# Substitutions in a minibinder designed against human Mucin-6

The target was human Mucin-6 (MUC6).

Target sequence: GHCSLEGGSFVTTFDARPYRFHGTCTYILLQSPQLPEDGALMAVYDKSGVSHSETSLVAVVYLSRQDKIVISQDEVVTNNGEAKWLPYKTRNITVFRQTSTHLQMATSFGLELVVQLRPIFQAYVTVGPQFRGQTRGLCGNFNGDTTDDFTTSMGIAEGTASLFVDSWRAGNCPAALERETDPCS

Starting binder sequence: SMKRIRVYIEVEGDPEKIEEAAAKIEEIAKELGVETFVFVREEDGKTVVVILVEGDEEKVKEFVERVREILKELGAKVEVEEEEL

Predicted structure:
């Protein structure tokens, strides 16, 4: 299964359903019982460019009981807040520089993350077949049916990406309403 | 150095009532300056909402106390587990 997070907040789910959203929060990309230690993959979005409505990916976070691995657009990799030299290895996870512009997180549990650092910060999530029908979050449910990929955190299938994406907020959000009421600059 | 802790608040109860509290819980997190992550998992056929909170020890403990009170008033079962970082 492949899920992509590409420029301008474009997402393609594991079931190949494309959508776009505008948001400045941390969102759950992927939860699954296949991820050990209550693991979750999350994405951080913030404002980009000159447009108030444009948002882009600024970091990817893998969180479990043991680890909080952050790969950010400043090209720093941390675990539990401590900067790490690459290649960085735990029992089940290896983070390494794949090329001058790409980092890879490989795992023993069937999750692979490739992060393009330049020219645009983008991410590509690959999961093994054991994840089929067992994923939740912005990357969808991986069940071969695109009609229910917009299933919210409460289990409600939505027809619009905005309601679906908002349900998967996982972290503290900037005051989006205050940003929307900001005077034009 | 300042001590940072990570706490898991595991919540079992009516998902709609827990969602009603979400805005208040988020406001408390912003007030205290703690980082929160919310996700849902299934355990033994039951839905469990997990609130992970991370930050300064004193602020996290205050967050946990206030959030636990809110959730218990809604009739939710609440379990708390601290992780050392």
């Amino acid at each position: 299964g492949h899920c992509s997070l590409e420029g301008g907040s474009f997402v393609t789910t594991f079931d190949a359903r494309p959508y776009r959203f505008h948001g400045t929060c941390t969102y759950i990309l992927l939860q699954s019982p296949q991820l050990p230690e209550d693991g979750a993959l999350m994405a951080v979005y913030d404002k980009s460019g000159v447009s108030h409505s444009e948002t882009s990916l600024v970091a990817v976070v893998y969180l479990s009981r043991q680890d909080k691995i952050v790969i950010s657009q400043d090209e720093v990799v941390t675990n539990n807040g401590e900067a790490k030299w690459l290649p960085y290895k735990t029992r089940n996870i290896t983070v390494f520089r794949q090329t001058s512009t790409h980092l890879q997180m490989a795992t023993s549990f069937g999750l692979e993350l490739v992060v393009q650092l330049r020219p645009i910060f983008q991410a590509y999530v690959t999961v093994g077949p054991q994840f089929r029908g067992q994923t939740r979050g912005l990357c969808g449910n991986f069940n071969g049916d695109t009609t229910d990929d917009f299933t919210t955190s409460m289990g409600i299938a939505e027809g619009t990406a905005s309601l679906f994406v908002d349900s998967w907020r996982a972290g503290n959000c900037p005051a989006a309403l205050e940003r929307e009421t900001d005077p034009c600059s | 150095s300042m001590k940072r802790i990570r706490v898991y608040i595991e919540v079992e109860g009516d998902p709609e009532k827990i969602e009603e509290a979400a805005a208040k819980i988020e406001e408390i997190a912003k007030e205290l300056g703690v980082e929160t992550f919310v996700f849902v998992r299934e355990e033994d056929g039951k839905t469990v909402v997990v609130i992970l909170v991370e930050g300064d020890e004193e602020k996290v403990k205050e967050f946990v106390e206030r959030v636990r009170e809110i959730l218990k008033e809604l009739g939710a079962k609440v379990e708390v587990e601290e992780e050392e970082l």

All structures and binding effects were computed, not measured, and would need to be confirmed by experiment.

## Mutant 1

Changing binder Ala23 to Leu and Thr36 to Ile left predicted binding essentially unchanged. Position 23, in helix 1, had no persistent target contact with either side chain. In strand 2, Ile36 gave up the threonine's hydrogen bond to target Asn172 and only grazed that loop. The starting design remained the parent.

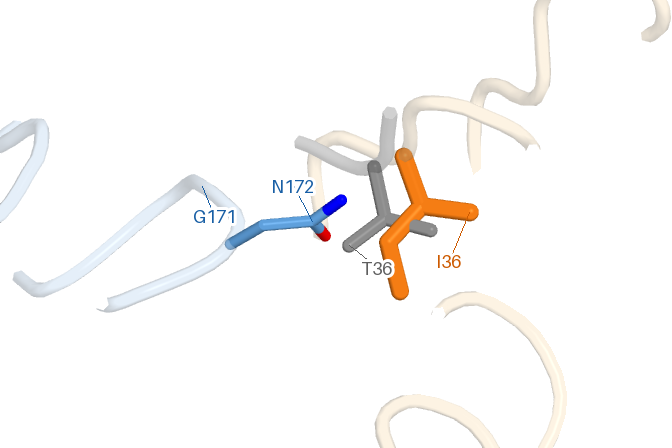
Thr36 to Ile, with the old side chain in gray, the new one in orange, and target Gly171 and Asn172 in blue. Dashes in these pictures mark polar contacts in a single prediction; the text counts only contacts that most of the models share.

## Mutant 2

Ala23 to Leu, Thr36 to Val and Leu52 to Phe together gave a predicted gain. Leu23 and Val36 had little contact with the target, whereas Phe52, in strand 3, extended packing from target Leu63 to Ser64 and Arg65. Binder Tyr8 engaged target Asp38, while binder Glu10 and Glu83 lost salt bridges to target Arg65. The broader aromatic surface may have helped, but its effect was not isolated. All three substitutions were carried forward.

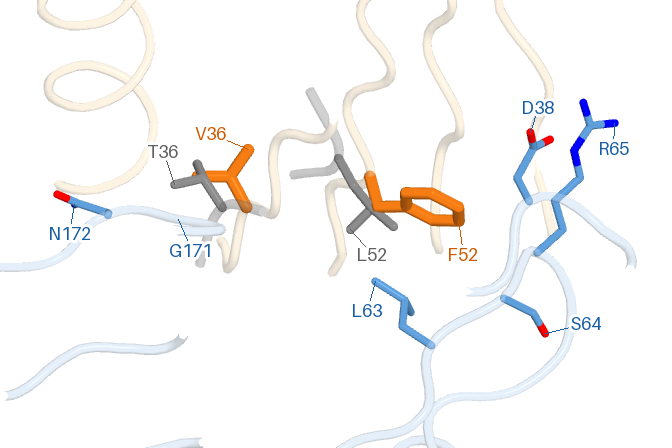
Leu52 to Phe and Thr36 to Val, with target Leu63, Ser64, Arg65 and Asn172.

## Mutant 3

Glu35 to Gln slightly reduced predicted binding and was not retained. This strand 2 residue exchanged its salt bridge with target Lys68 for a hydrogen bond and reached target Pro174 and Ala175. The backbone hydrogen bond between binder Val38 and target Ala170 also disappeared. The neutral amide's new contacts apparently fell short of compensating.

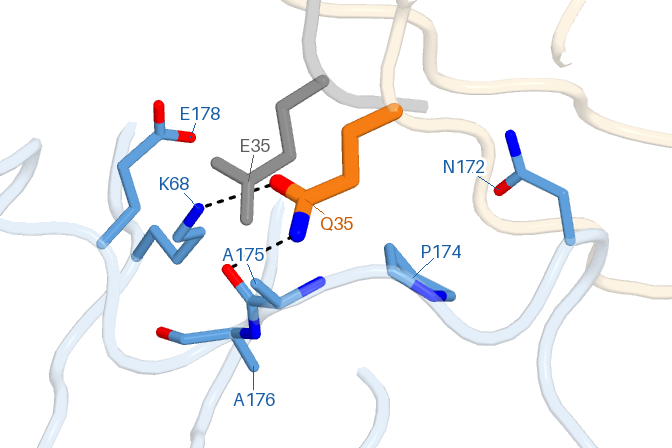
Glu35 to Gln, with target Lys68, Pro174 and Ala175.

## Mutant 4

Phe37 to Ile produced a predicted loss. At this strand 2 position, isoleucine still packed against target Met42 and Leu63 but contacted Ala170 in place of Lys68. Neighboring binder Phe39 lost its packing with target Met42 and Leu63, suggesting that a flat ring at position 37 supported this hydrophobic cluster better than a short, branched chain. Phe37 was kept.

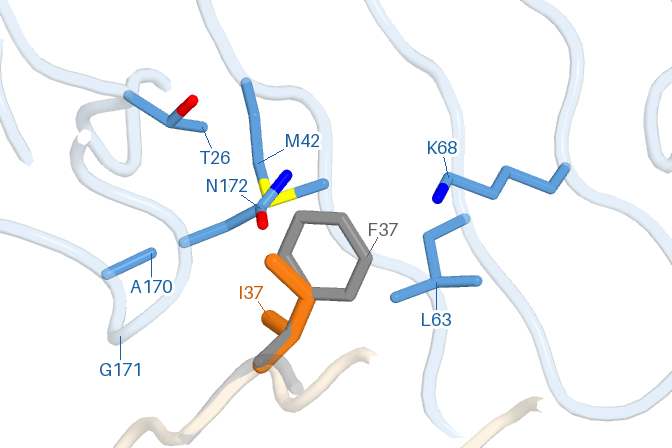
Phe37 to Ile, with target Met42, Leu63, Lys68 and Ala170.

## Mutant 5

With Arg41 to His, predicted binding was about the same. The salt bridge from strand 2 to target Asp38 gave way to packing against target Gln31 and Asp38, with hydrogen bonds to the former and to the latter's backbone. Binder Glu10 also regained its salt bridge with target Arg65, so the exchanges may have balanced out. The parent stayed in place.

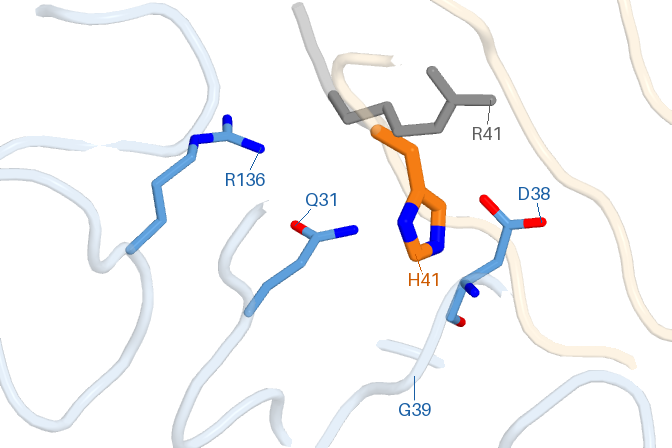
Arg41 to His, with target Gln31 and Asp38.

## Mutant 6

Combining Phe39 to Tyr with the reversion Phe52 to Leu improved predicted binding. Tyr39, in strand 2, kept target Ile28, Met42 and Ala170 as partners but lost Ala40 and Leu63, and Leu52 contacted only target Leu63. Binder Tyr8 switched from target Asp38 to the Ser64 backbone, and binder Glu10 paired with target Arg65. The diminished packing at the substituted sites did not explain the result. This mutant became the parent.

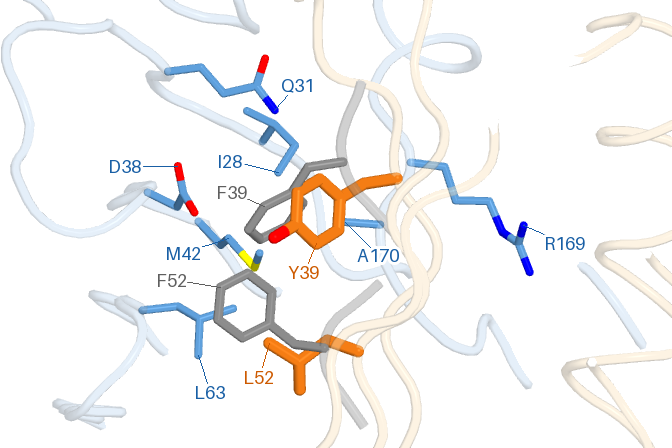
Phe39 to Tyr and Phe52 to Leu, with target Ile28, Met42, Leu63 and Ala170.

## Mutant 7

Leu23 to Tyr with Tyr39 to Phe probably reduced predicted binding. Tyr23 only brushed target Arg169, Ala176 and Arg179, while Phe39 stayed against target Ile28 and Ala170 but lost Met42. Either substitution could have been responsible, and neither was adopted.

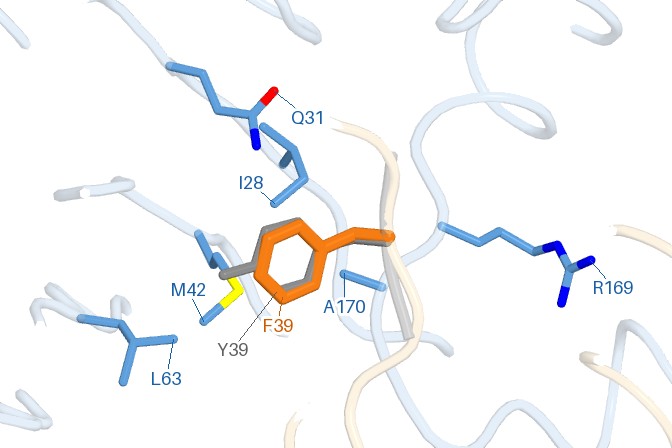
Tyr39 to Phe, with target Ile28, Met42 and Ala170.

## Mutant 8

Arg6 to Asn and Thr47 to Trp led to a large predicted loss. In the parent, Arg6 in strand 1 hydrogen-bonded to target Asn80 and the Ser64 and Arg65 backbone, and Thr47 in strand 3 lay against target Met154. The mutant could not be placed reliably on the target, so shorter reach at position 6 and crowding at 47 remained conjectures. It was discarded.

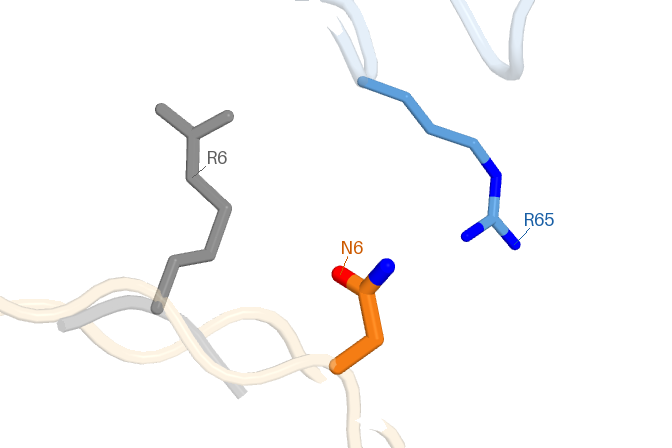
Arg6 to Asn, with target Arg65 and the parent binder superimposed on the mutant's pose.

## Mutant 9

Tyr8 to Trp and Tyr39 to Phe yielded a large predicted gain, and both were carried forward. In strand 1, Tyr8 had hydrogen-bonded to the target Ser64 backbone and rested against Arg65; Trp8 instead spread across target Leu63, Ser64 and Arg65. Phe39 exchanged target Met42 for Leu63. Since Tyr39 to Phe had also appeared in mutant 7, the broad indole ring was the likelier contributor, although it was not tested alone.

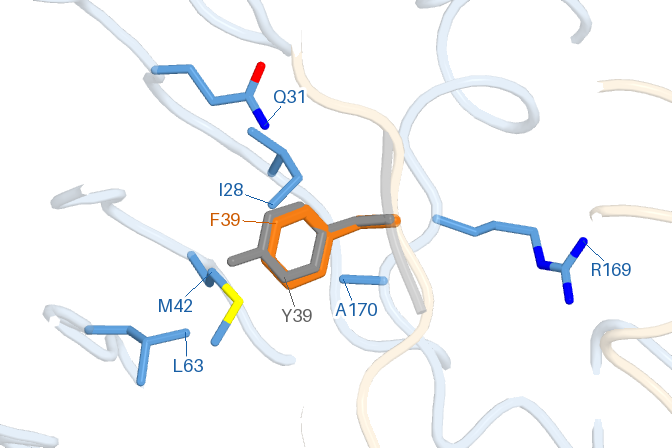
Tyr39 to Phe, with target Ile28, Met42, Leu63 and Ala170.

## Mutant 10

After Trp8 to Tyr and Val40 to Tyr, predicted binding fell sharply. Tyr8 recovered its hydrogen bond to target Ser64 but gave up packing with Leu63 and Ser64. Tyr40, in strand 2, preserved the valine's contacts with target Gln31 and Ser153 and added Met154. Removing the indole was a plausible cause, though bulk at position 40 could also have mattered. The parent was retained.

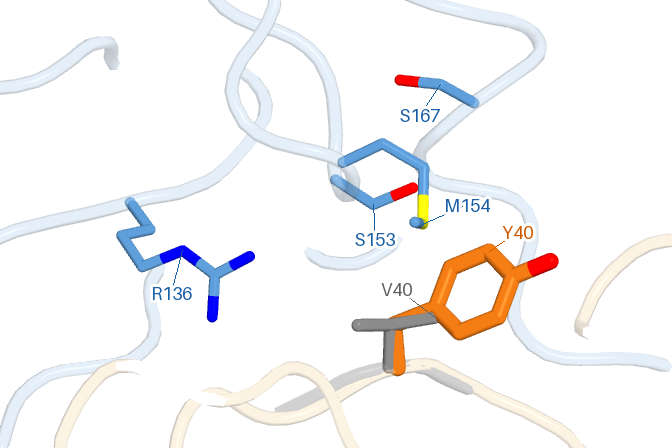
Val40 to Tyr, with target Ser153 and Met154.

## Mutant 11

Trp8 to Tyr, Glu35 to Asp and Val48 to Thr greatly reduced predicted binding and were rejected. No dependable binding arrangement emerged, so the new contacts could not be read. The substitutions removed the indole covering target Leu63 through Arg65 and shortened the acid paired with target Lys68. Binder Val48, in strand 3, had made no consistent target contact.

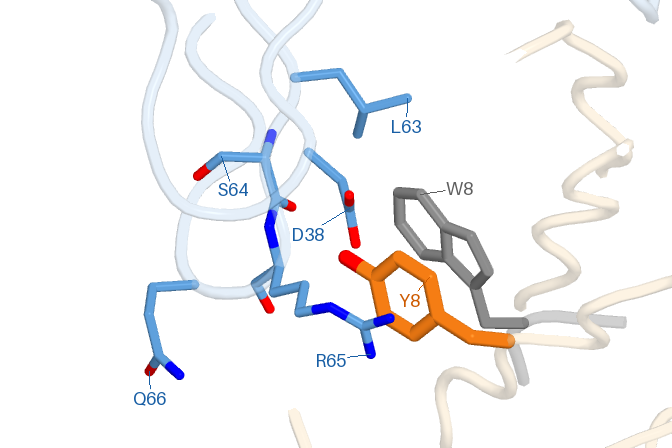
Trp8 to Tyr, with target Leu63, Ser64 and Arg65.

## Mutant 12

Glu19 to Phe brought a predicted gain. The glutamate, in helix 1, had scarcely reached target Met154. Phenylalanine packed against target Met154, Ser167 and Arg169, and its backbone hydrogen-bonded to Arg169; binder Glu16 also settled against target Met154. A nonpolar ring presumably suited the methionine and the aliphatic part of the arginine better than a carboxylate did. Phe19 entered the parent.

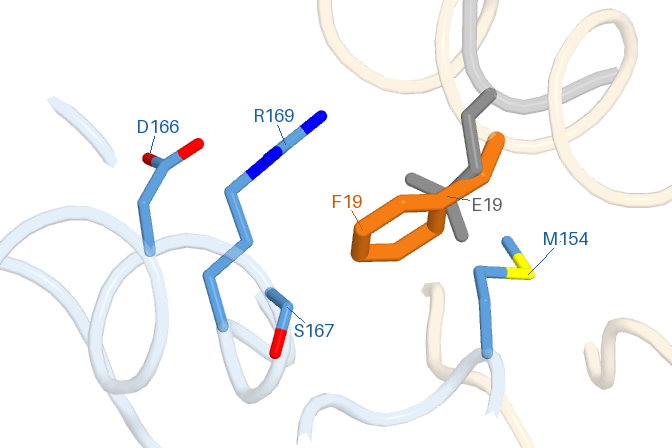
Glu19 to Phe, with target Met154, Ser167 and Arg169.

## Mutant 13

For Phe37 to Ala, Phe39 to Met and Leu52 to Met, the predicted loss was large. Ala37 kept only glancing contacts where the ring had packed against target Thr26, Met42 and Ala170. Met39 lost target Ala170, while Met52 still met target Leu63. Binder Phe19 also lost packing with target Ser167 and Arg169. Stripping the rings from strand 2 likely undermined the hydrophobic center of the interface, and the parent was kept.

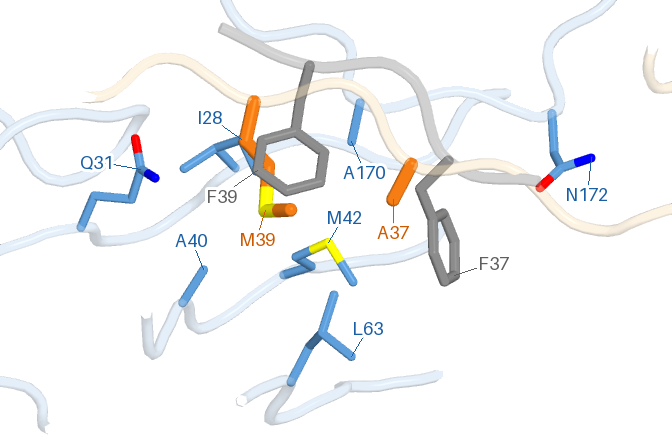
Phe39 to Met and Phe37 to Ala, with target Ile28, Met42, Leu63 and Ala170.

## Mutant 14

Glu26 to Tyr reduced predicted binding. From helix 1, the glutamate had hydrogen-bonded to the backbone of target Asn172 and Cys173. Tyrosine bonded to the target Gly171 backbone instead, and binder Glu16 and Phe19 lost their packing with target Met154. The bulkier residue may have disturbed the seating of the helix. Glu26 was retained.

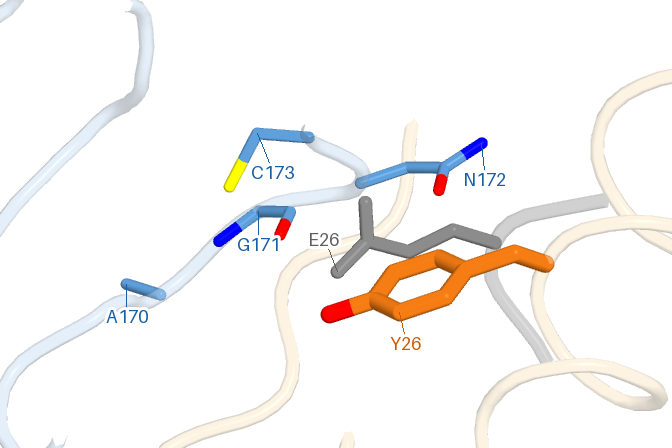
Glu26 to Tyr, with target Gly171, Asn172 and Cys173.

## Mutant 15

Trp8 to Tyr, Glu16 to Leu and Phe19 to Tyr resulted in a large predicted loss and were not kept. Tyr8 again lacked packing with target Leu63 and Ser64. In helix 1, Leu16 largely lost contact with target Met154, and Tyr19 replaced packing against target Ser167 with a hydrogen bond to its backbone. The pattern shared with mutants 10 and 11 implicated the removal of Trp8 without isolating it.

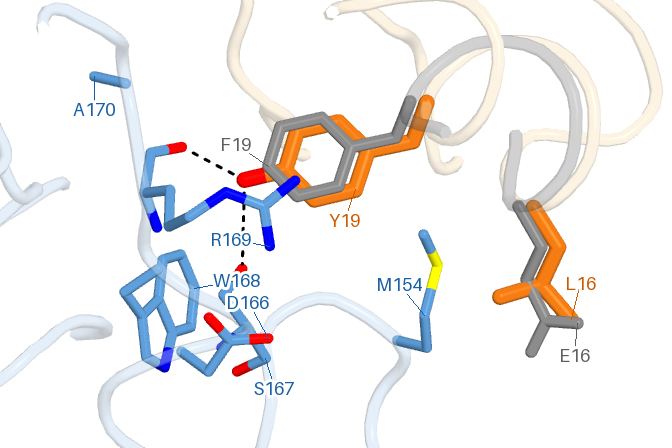
Phe19 to Tyr and Glu16 to Leu, with target Met154, Ser167 and Arg169.

## Mutant 16

With Phe39 to Tyr and Leu52 to Trp, predicted binding was slightly improved. Tyr39 added target Met42 to its existing partners, and Trp52 reached beyond target Leu63 to Lys68. Binder Phe37 shifted from target Thr26 toward Leu63 and Lys68, while binder Glu54 lost its salt bridge to that lysine, perhaps offsetting some of the added packing. Both substitutions were adopted.

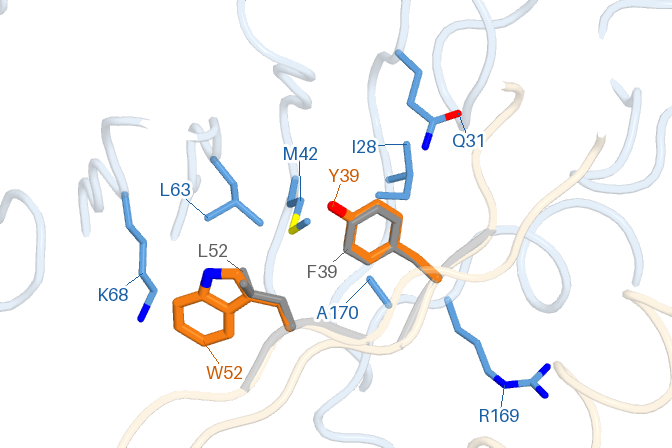
Phe39 to Tyr and Leu52 to Trp, with target Ile28, Met42, Leu63 and Lys68.

## Mutant 17

Phe37 to Tyr made no appreciable difference to predicted binding. The ring kept its partners and added target Thr26 and Ala170, but binder Phe19 lost its hydrogen bond to target Arg169, and binder Glu42 its salt bridge to target Arg136. The site appeared to accept either ring, and the parent was unchanged.

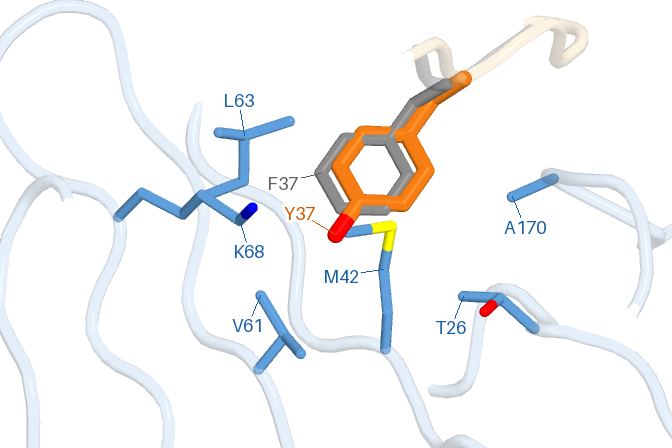
Phe37 to Tyr, with target Thr26, Met42, Leu63, Lys68 and Ala170.

## Final design and target preferences

Mutant 16 was the best design overall, with a large predicted gain over the start and a confidently modelled interface. It carried Tyr8 to Trp, Glu19 to Phe, Ala23 to Leu, Thr36 to Val, Phe39 to Tyr and Leu52 to Trp.

Final binder sequence: SMKRIRVWIEVEGDPEKIFEAALKIEEIAKELGVEVFVYVREEDGKTVVVIWVEGDEEKVKEFVERVREILKELGAKVEVEEEEL

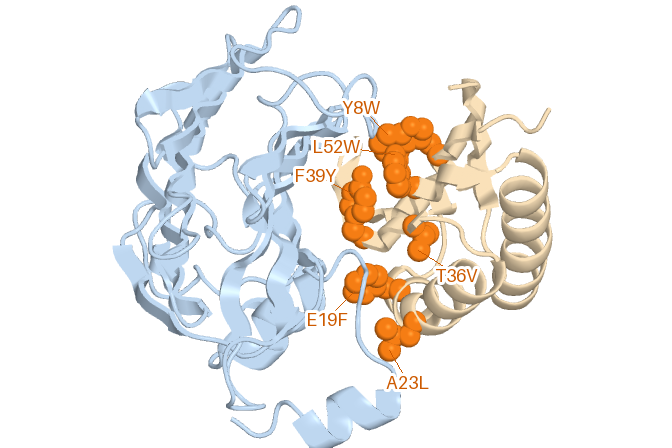
The final complex, with the target in pale blue, the binder in pale orange and side chains differing from the start as orange spheres.

The predictions favored an aromatic sheet face over target Ile28, Met42, Leu63 and Ala170 and the adjoining Ser64–Arg65 loop. On the binder, this meant Trp at position 8 and Phe or Tyr at 37 and 39. Position 52 accommodated Leu, Phe or Trp, with no preference separable from accompanying substitutions. On the helix, Phe19 was favored against target Met154, Ser167 and Arg169.

Around these rings, the predictions favored keeping binder Glu35 opposite target Lys68 and binder Glu26 beside the target Gly171–Cys173 loop, while position 41 tolerated Arg or His. They argued against aliphatic residues at 37, tyrosine at 26 and, mildly, a neutral amide at 35. Returning Trp8 to Tyr, or pairing Asn6 with Trp47, accompanied large predicted losses, although that evidence came only from combined substitutions.